Side-chain swaps in a nanobody against Thermococcus RelE/StbE

The starting design was a 125-residue nanobody that sat with its framework and CDR2 against a helical face of the Thermococcus mRNA interferase RelE/StbE, while CDR3 reached a neighbouring loop and strand. Nobody measured binding here; every structure and outcome came from a prediction model.

Target: MSSGGSWVYKLLFHREVLKDMKKIPPETQLRIKQVLQTLKIAPESIHKKPLKGYDDLFSVRVGDYRIIIEPNHEENIIFVWMISHRGKVYERLKRRKGE

Starting nanobody: QVQLVESGGGSVQAGGSLRLSCAASGRTVSFRNMAWFRQAPGKERENVAVITWKDGKTYYAESVKGRFTISRDNAKNTVYLQMNSLKPEDTAVYYCAALEDDDDDDKGNGWWQYWGQGTQVTVSS

Co-folded model of the target and the binder:
């Protein structure tokens, strides 16, 4: 039996994500919050793209913005690294990961 | 041009059941996902159930597992939410949401493109 069946995922957030959200237009903030709710209960159903140059990171698209996530299916955890405009993802992510 | 219309809301006593429907109309679309959300007064909207269109997999919030069942009717482009063992905490406006399965990930608007206007569910103790 797979351990990932009906279990709800725990979302963990990088400490700067709240600051990221505050920079985003309110209407898009609402859409992002709704997608985060879906990530918690249906992570396998979320269409996401592998992030170039990173093995375990994915990008979830909401308009011009991206939610950068690191799923851990063994622990039923999704770590949210950042929420950023699509044009700023790689530069800002390098700083957050210490790369 | 794609419209989602919910129906089936109403008032019931605690322990009762309701079945919500959400029909998609307008242009013909292929869906990737459909979902039910709910929003109680003074609270943020929460996702309560998701169905994946192609394989029919279903997902539920912990607060509704075992009580709610999402299902679909492919022929009618309709999703349902069967709500059993209703509690006063389930009182909310219920919204249907959908994501179109488009061919080009770079051209779409991303997640939860379409929303219905909502249907009220009231559960009295």
């Amino acid at each position: 039996m797979s351990s990932g069946g009906s279990w709800v995922y725990k979302l963990l957030f990088h400490r700067e994500v709240l600051k990221d959200m505050k920079k985003i237009p309110p209407e898009t903030q609402l859409r992002i919050k709704q997608v985060l709710q879906t990530l918690k209960i249906a992570p396998e159903s979320i269409h996401k793209k592998p992030l170039k140059g990173y093995d375990d990171l994915f990008s979830v698209r909401v308009g011009d913005y991206r939610i950068i996530i690191e799923p851990n299916h063994e622990e039923n955890i999704i770590f949210v690294w950042m929420i950023s405009h699509r044009g700023k993802v790689y530069e800002r992510l390098k700083r957050r990961k210490g790369e | 041009q794609v419209q989602l219309v919910e129906s089936g809301g109403g008032s019931v006593q605690a322990g009762g059941s309701l079945r919500l429907s959400c029909a998609a109309s307008g242009r013909t679309v292929s869906f990737r996902n459909m979902a039910w959300f709910r929003q109680a007064p003074g609270k943020e909207r929460e996702n309560v159930a998701v169905i994946t269109w192609k394989d029919g997999k279903t997902y539920y919030a912990e607060s509704v597992k075992g009580r709610f069942t999402i299902s679909r009717d492919n022929a009618k482009n309709t999703v349902y939410l069967q709500m059993n063992s209703l509690k006063p905490e389930d009182t909310a406006v219920y919204y249907c949401a959908a994501l179109e399965d488009d061919d080009d990930d770079d051209k779409g608007n991303g997640w939860w493109q379409y929303w219905g206007q909502g249907t009220q569910v009231t559960v009295s103790s």

Numbering runs sequentially along each chain, without an antibody scheme. Binder F37 and W115 rested on target Q34, and binder N47, V50 and Y59 gathered around target I41. In CDR3, W111 lay against target V35, S45, I46 and H47. Each step made swaps in the best binder so far, the reference.

Step 1 tried Y59K, D105E and N109S, and predicted binding suffered. In CDR2, lysine gained a salt bridge to target E44 but gave up the tyrosine's packing on I41 and S45. In CDR3, E105 lost the hydrogen bonds to target H47 and R61, and S109 those to R31 and G63. The new charge pair apparently could not cover those losses.

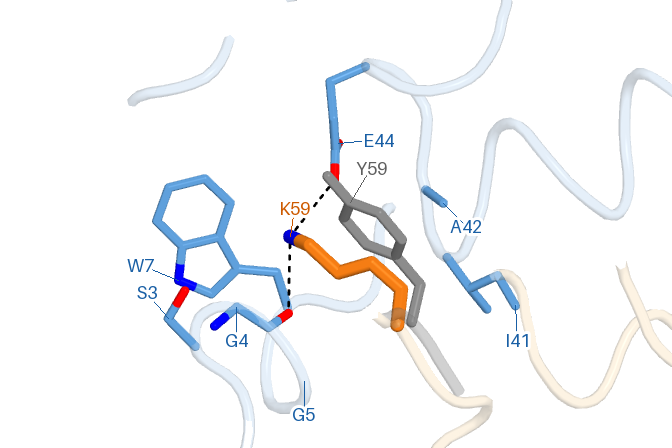
Y59K near target I41, A42 and E44, with the old side chain gray, the new one orange and target residues blue. Each close-up shows one of several predicted models, with close polar atoms joined by dashes; only those that persist from model to model count as bonds in the text.

The step 2 variant, with N109D, W111Q and W112Y in CDR3, was expected to bind more strongly than the reference. D109 formed a salt bridge with target R61, a natural partner for a carboxylate, and still hydrogen-bonded to the G63 backbone. Q111 traded the tryptophan's broad contacts for a hydrogen bond to target R31 and packing on R31 and V62, while Y112 stayed against target T38. No swap could be credited alone, and all three were carried forward.

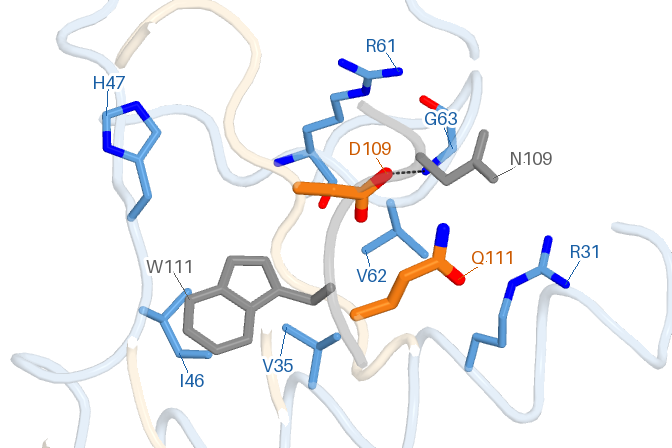
W111Q and N109D among target R31, H47, R61, V62 and G63.

Step 3 looked at N33V, D105A and Y112R, and the predicted call was much reduced binding. In CDR1, valine still touched target S45 but could not make the asparagine's hydrogen bond to its backbone. A105 let go of target H47, R112 let go of T38, and the salt bridge from binder D109 also disappeared. The damage was probably shared.

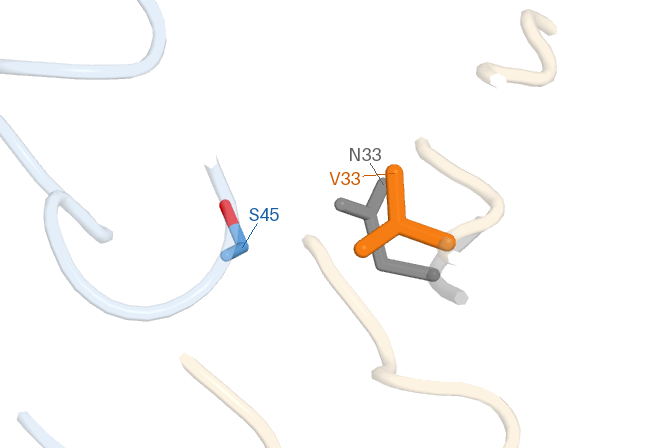
N33V beside target S45.

When N33H, L99T and D109R went in at step 4, computed affinity fell sharply, and the model could not place the binder with confidence. N33 had bonded to target S45, while L99 in CDR3 had only grazed the target. Putting arginine where D109 had paired with target R61 would bring like charges together, a plausible but unisolated cause.

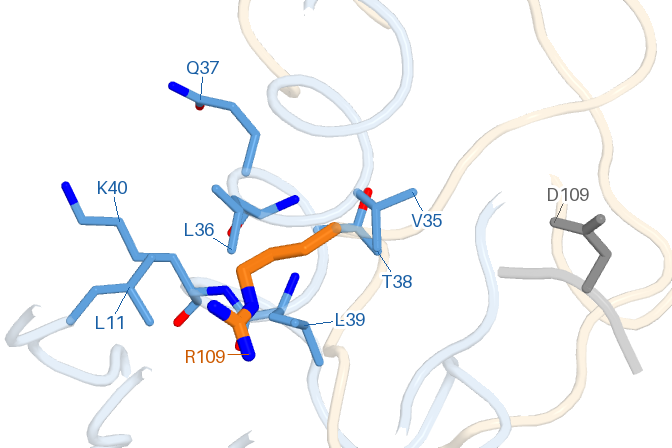
D109R overlaid on the earlier pose, with target residues including V35, Q37 and T38.

Following R32F, K57T and D109E in step 5, the binder was predicted to hold less tightly. F32 in CDR1 found no lasting contact, and T57 in CDR2 dropped the lysine's salt bridge to target E44. E109 kept its charge but no longer paired with target R61, bonding through its backbone to R31 and G63 instead. The extra methylene may have spoiled the geometry.

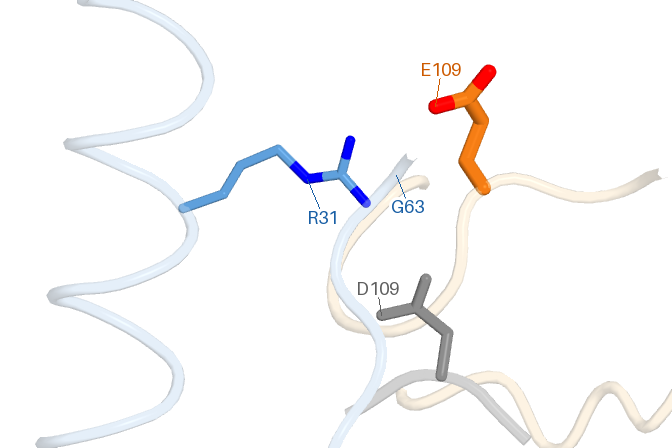
D109E with target R31 and G63, the old binder overlaid on the new pose.

Carrying R32H alone, the step 6 binder had weaker modelled binding than the reference. The arginine had only brushed target S45 and H47, whereas histidine bonded to the S45 backbone and packed on H47. Binder N33 lost its packing on S45, but overall the contacts did not explain the decline.

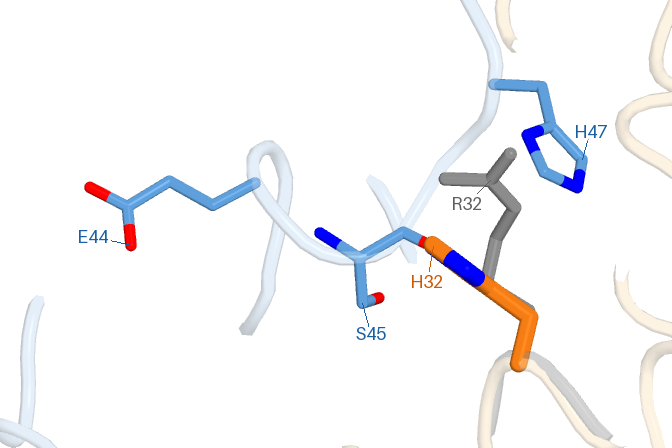
R32H near target E44, S45 and H47.

With Y59L, L99I and Y112F in step 7, predicted binding suffered badly, and no reliable pose emerged. Y59 had covered target G5, I41 and A42 and hydrogen-bonded to E44, and Y112 had rested on target T38. Losing both hydroxyls and one ring may have mattered more than reshaping L99, which hardly met the target.

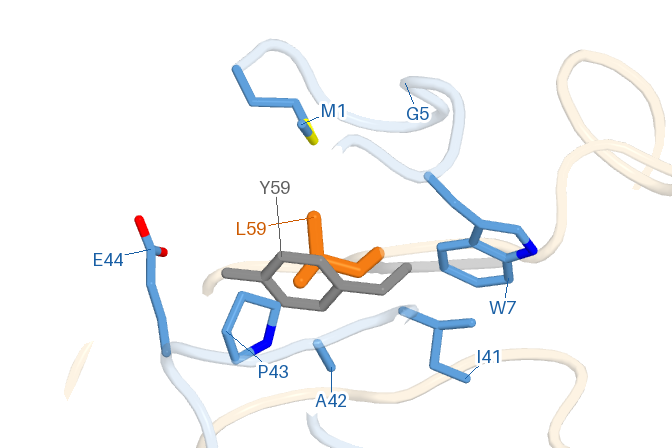
Y59L near target G5, I41, A42 and E44.

The step 8 variant, L99Q with D105P and G110Y, was expected to bind far more weakly. It too had no trustworthy placement. D105 had bonded through its backbone to target H47, and G110 to the backbone of target R61. Proline restricts a loop and lacks an amide hydrogen, and tyrosine needs much more room than glycine, so either could have disturbed CDR3.

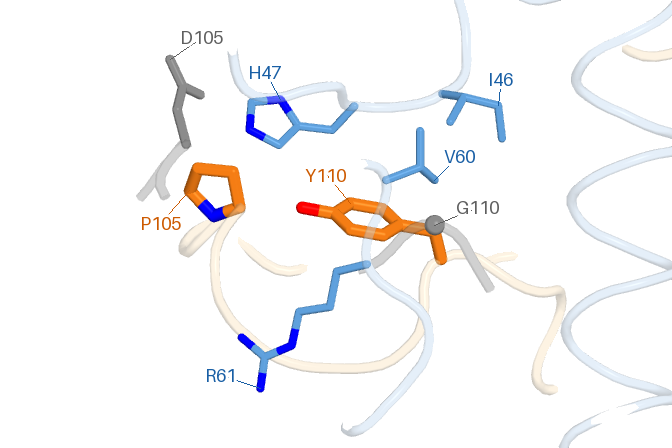
G110Y and D105P with target I46, H47, V60 and R61.

Step 9 looked at G110M, and the predicted call was enhanced binding. Methionine kept the backbone bond to target R61 and added packing on I46, H47 and V60, partly the surface that binder W111 once covered. A flexible, nonpolar side chain seemed to suit this patch, even though binder D109 lost its salt bridge. This became the reference.

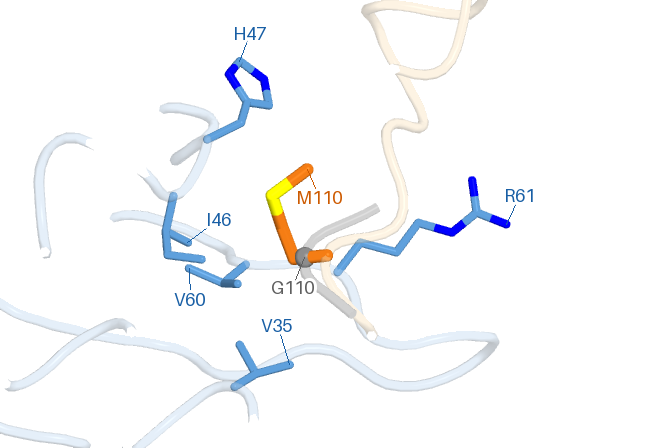
G110M with target V35, I46, H47, V60 and R61.

When K107D, G108Q and Q113D went into CDR3 at step 10, computed affinity held about level. D107 kept its backbone bond to target R61 and added a salt bridge to R66, Q108 packed on target H47, and position 113 had no steady partner before or after. Lost packing on target V62 and T38 may have offset the gains, and the reference stayed.

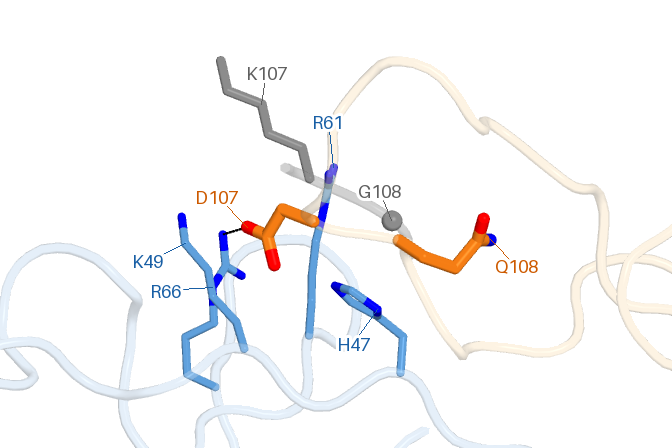
K107D and G108Q with target H47, K49, R61 and R66.

Following K107D alone in step 11, the binder was predicted to hold about as tightly as the reference. The salt bridge to target R66 appeared again, while binder Q111 slipped off target V62. An exposed charge pair can gain little over interacting with water, which may be why it made no clear difference.

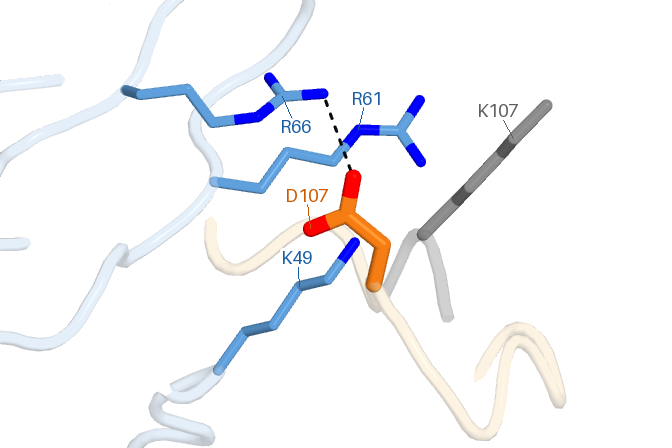
K107D near target K49, R61 and R66.

Carrying K107R, the step 12 binder was essentially unchanged in modelled binding. Like lysine and aspartate, arginine bonded to target R61 through its own backbone. That shared contact probably explained why either charge was tolerated.

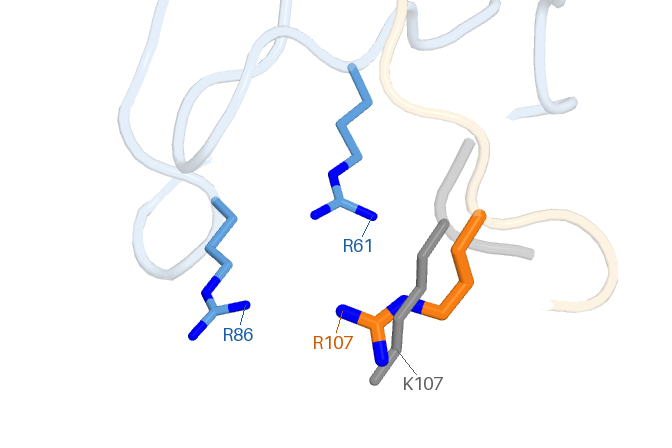
K107R near target R61 and R86.

With N33T in step 13, predicted binding was about the same. Asparagine had hydrogen-bonded to both the backbone and side chain of target S45, and threonine only skimmed it. Those bonds seemed dispensable here, though the reference kept N33.

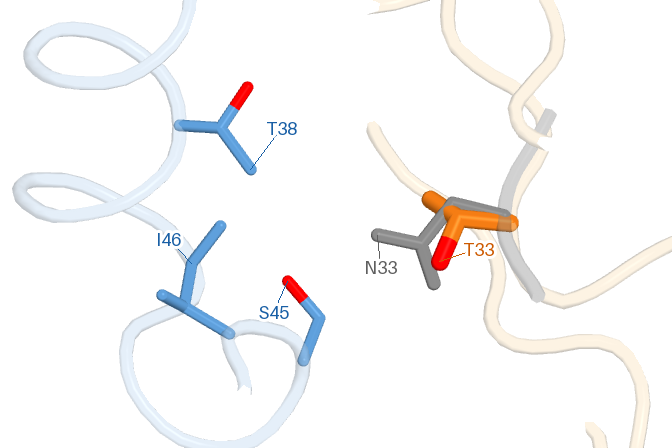
N33T near target T38, S45 and I46.

The step 14 variant, combining L99I, K107D and G108Q, was expected to bind more strongly than the reference. D107 paired with target R66, Q108 packed on target H47 where glycine had offered no side chain, and binder D109 regained its salt bridge to R61. Much the same had happened in step 10, which had Q113D instead of L99I. Since I99 made no steady target contact, the interface did not explain the difference, though an effect on loop shape was possible. All three swaps were kept.

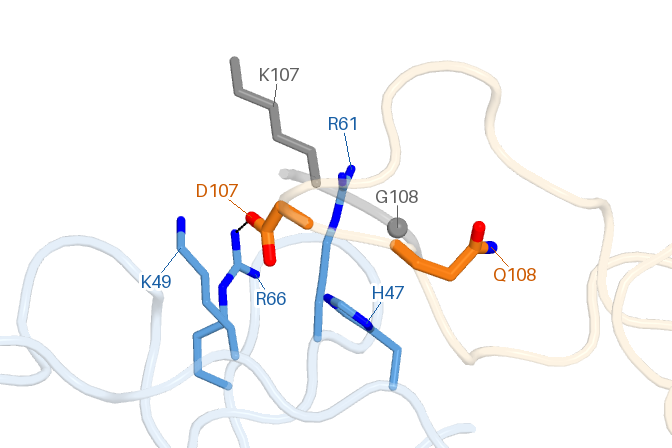
K107D and G108Q alongside target H47, K49, R61 and R66.

Step 15 looked at R32K, and the predicted call was no real change in binding. Both long, basic side chains made only glancing contact around target S45 and H47, so there was presumably little to gain or lose. R32 stayed.

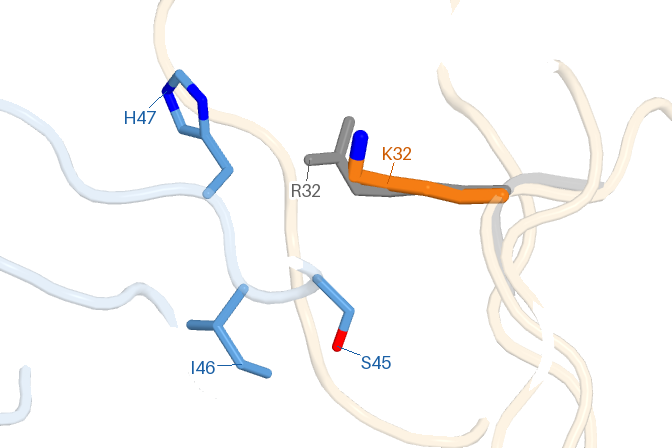
R32K near target S45, I46 and H47.

When Y59V went in at step 16, computed affinity fell steeply, leaving no dependable pose. The tyrosine had lain against target A42 and E44, and a short, branched valine probably could not span that surface. As a lone swap, this gave the clearest evidence that position 59 mattered.

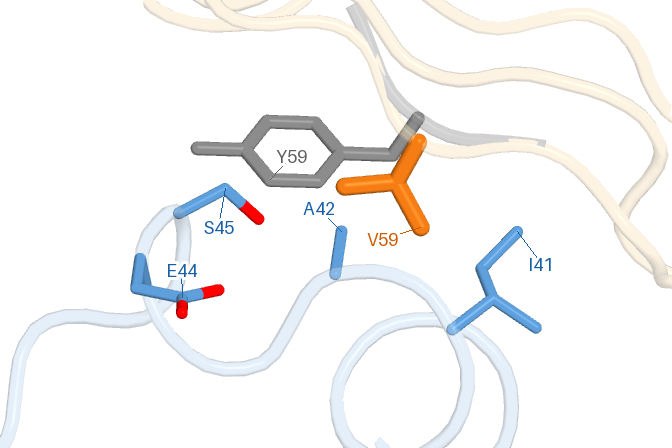
Y59V overlaid on the earlier pose, with target I41, A42, E44 and S45.

Following V50I, Y59F and Y112R in step 17, the binder was predicted to hold far less tightly, and the model settled on no convincing complex. V50 had fitted against target I41 and A42, where isoleucine might crowd. F59 kept the ring without its hydroxyl, and R112 replaced a tyrosine that packed on target Q34 and T38 and hydrogen-bonded to T38. Any of these could have been responsible.

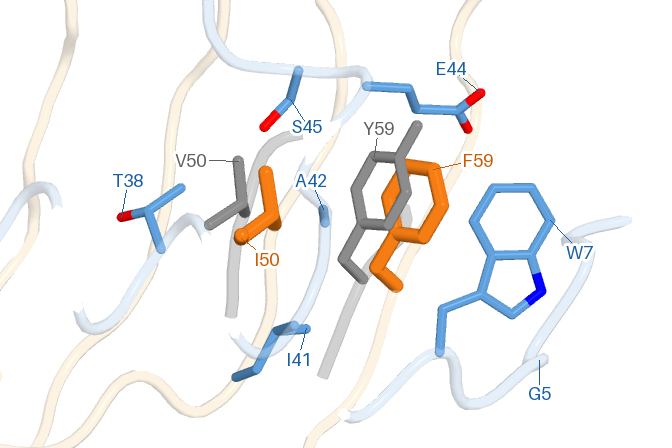
Y59F and V50I with target T38, I41, A42, E44 and S45.

Carrying D105N, D109S and M110R, the step 18 binder was severely impaired in modelled binding. Position 105 merely brushed target H47 either way. S109 touched target V62 but lost the links to R61 and G63, and R110 kept none of the methionine's contacts. Removing an acid and adding a base beside target R61, at the edge of a nonpolar patch, was probably a poor match.

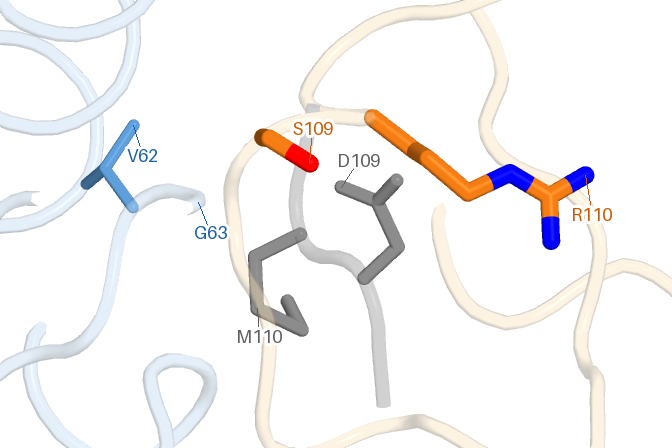
D109S and M110R with target V62 and G63, the old binder overlaid on the new pose.

The best design overall was the one from step 14, with a confidently modelled interface and far better predicted binding than the start. It carried L99I, K107D, G108Q, N109D, G110M, W111Q and W112Y, all in CDR3.

Final nanobody: QVQLVESGGGSVQAGGSLRLSCAASGRTVSFRNMAWFRQAPGKERENVAVITWKDGKTYYAESVKGRFTISRDNAKNTVYLQMNSLKPEDTAVYYCAAIEDDDDDDDQDMQYQYWGQGTQVTVSS

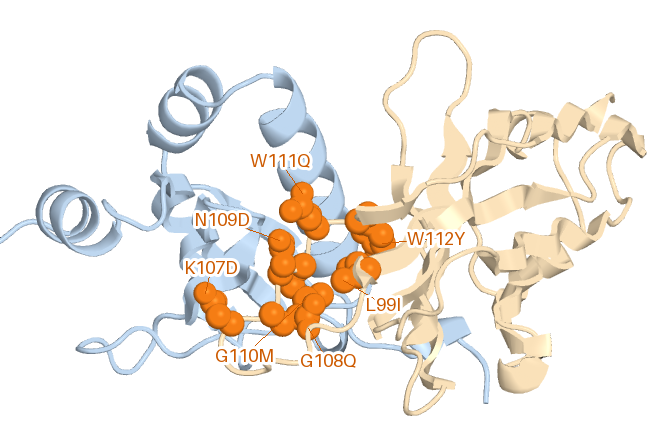
The whole final complex, with the target pale blue, the binder pale orange and side chains that differ from the start as orange spheres.

On the target's helical face, the predictions favored keeping binder F37 and W115 on Q34, N47 and a compact V50 on I41, and tyrosine at 59 over A42 and E44. They also favored tyrosine at 112, able to pack on and hydrogen-bond to target T38. On the neighbouring loop and strand, they favored a flexible, nonpolar methionine at 110 against target I46, H47 and V60, a short acid at 109 beside R61, and backbone hydrogen bonds to R61. Only the methionine's benefit was shown by a lone swap. Binder D107 and Q108 reached target R66 and H47, but helped only in the combination with I99.

Position 107 accepted either charge, 33 accepted threonine, and 32 accepted lysine but not histidine. The predictions argued against replacing Y59, especially with valine, and, on evidence from combined swaps, against arginine at 109, 110 or 112, serine or glutamate at 109, and proline at 105 together with tyrosine at 110.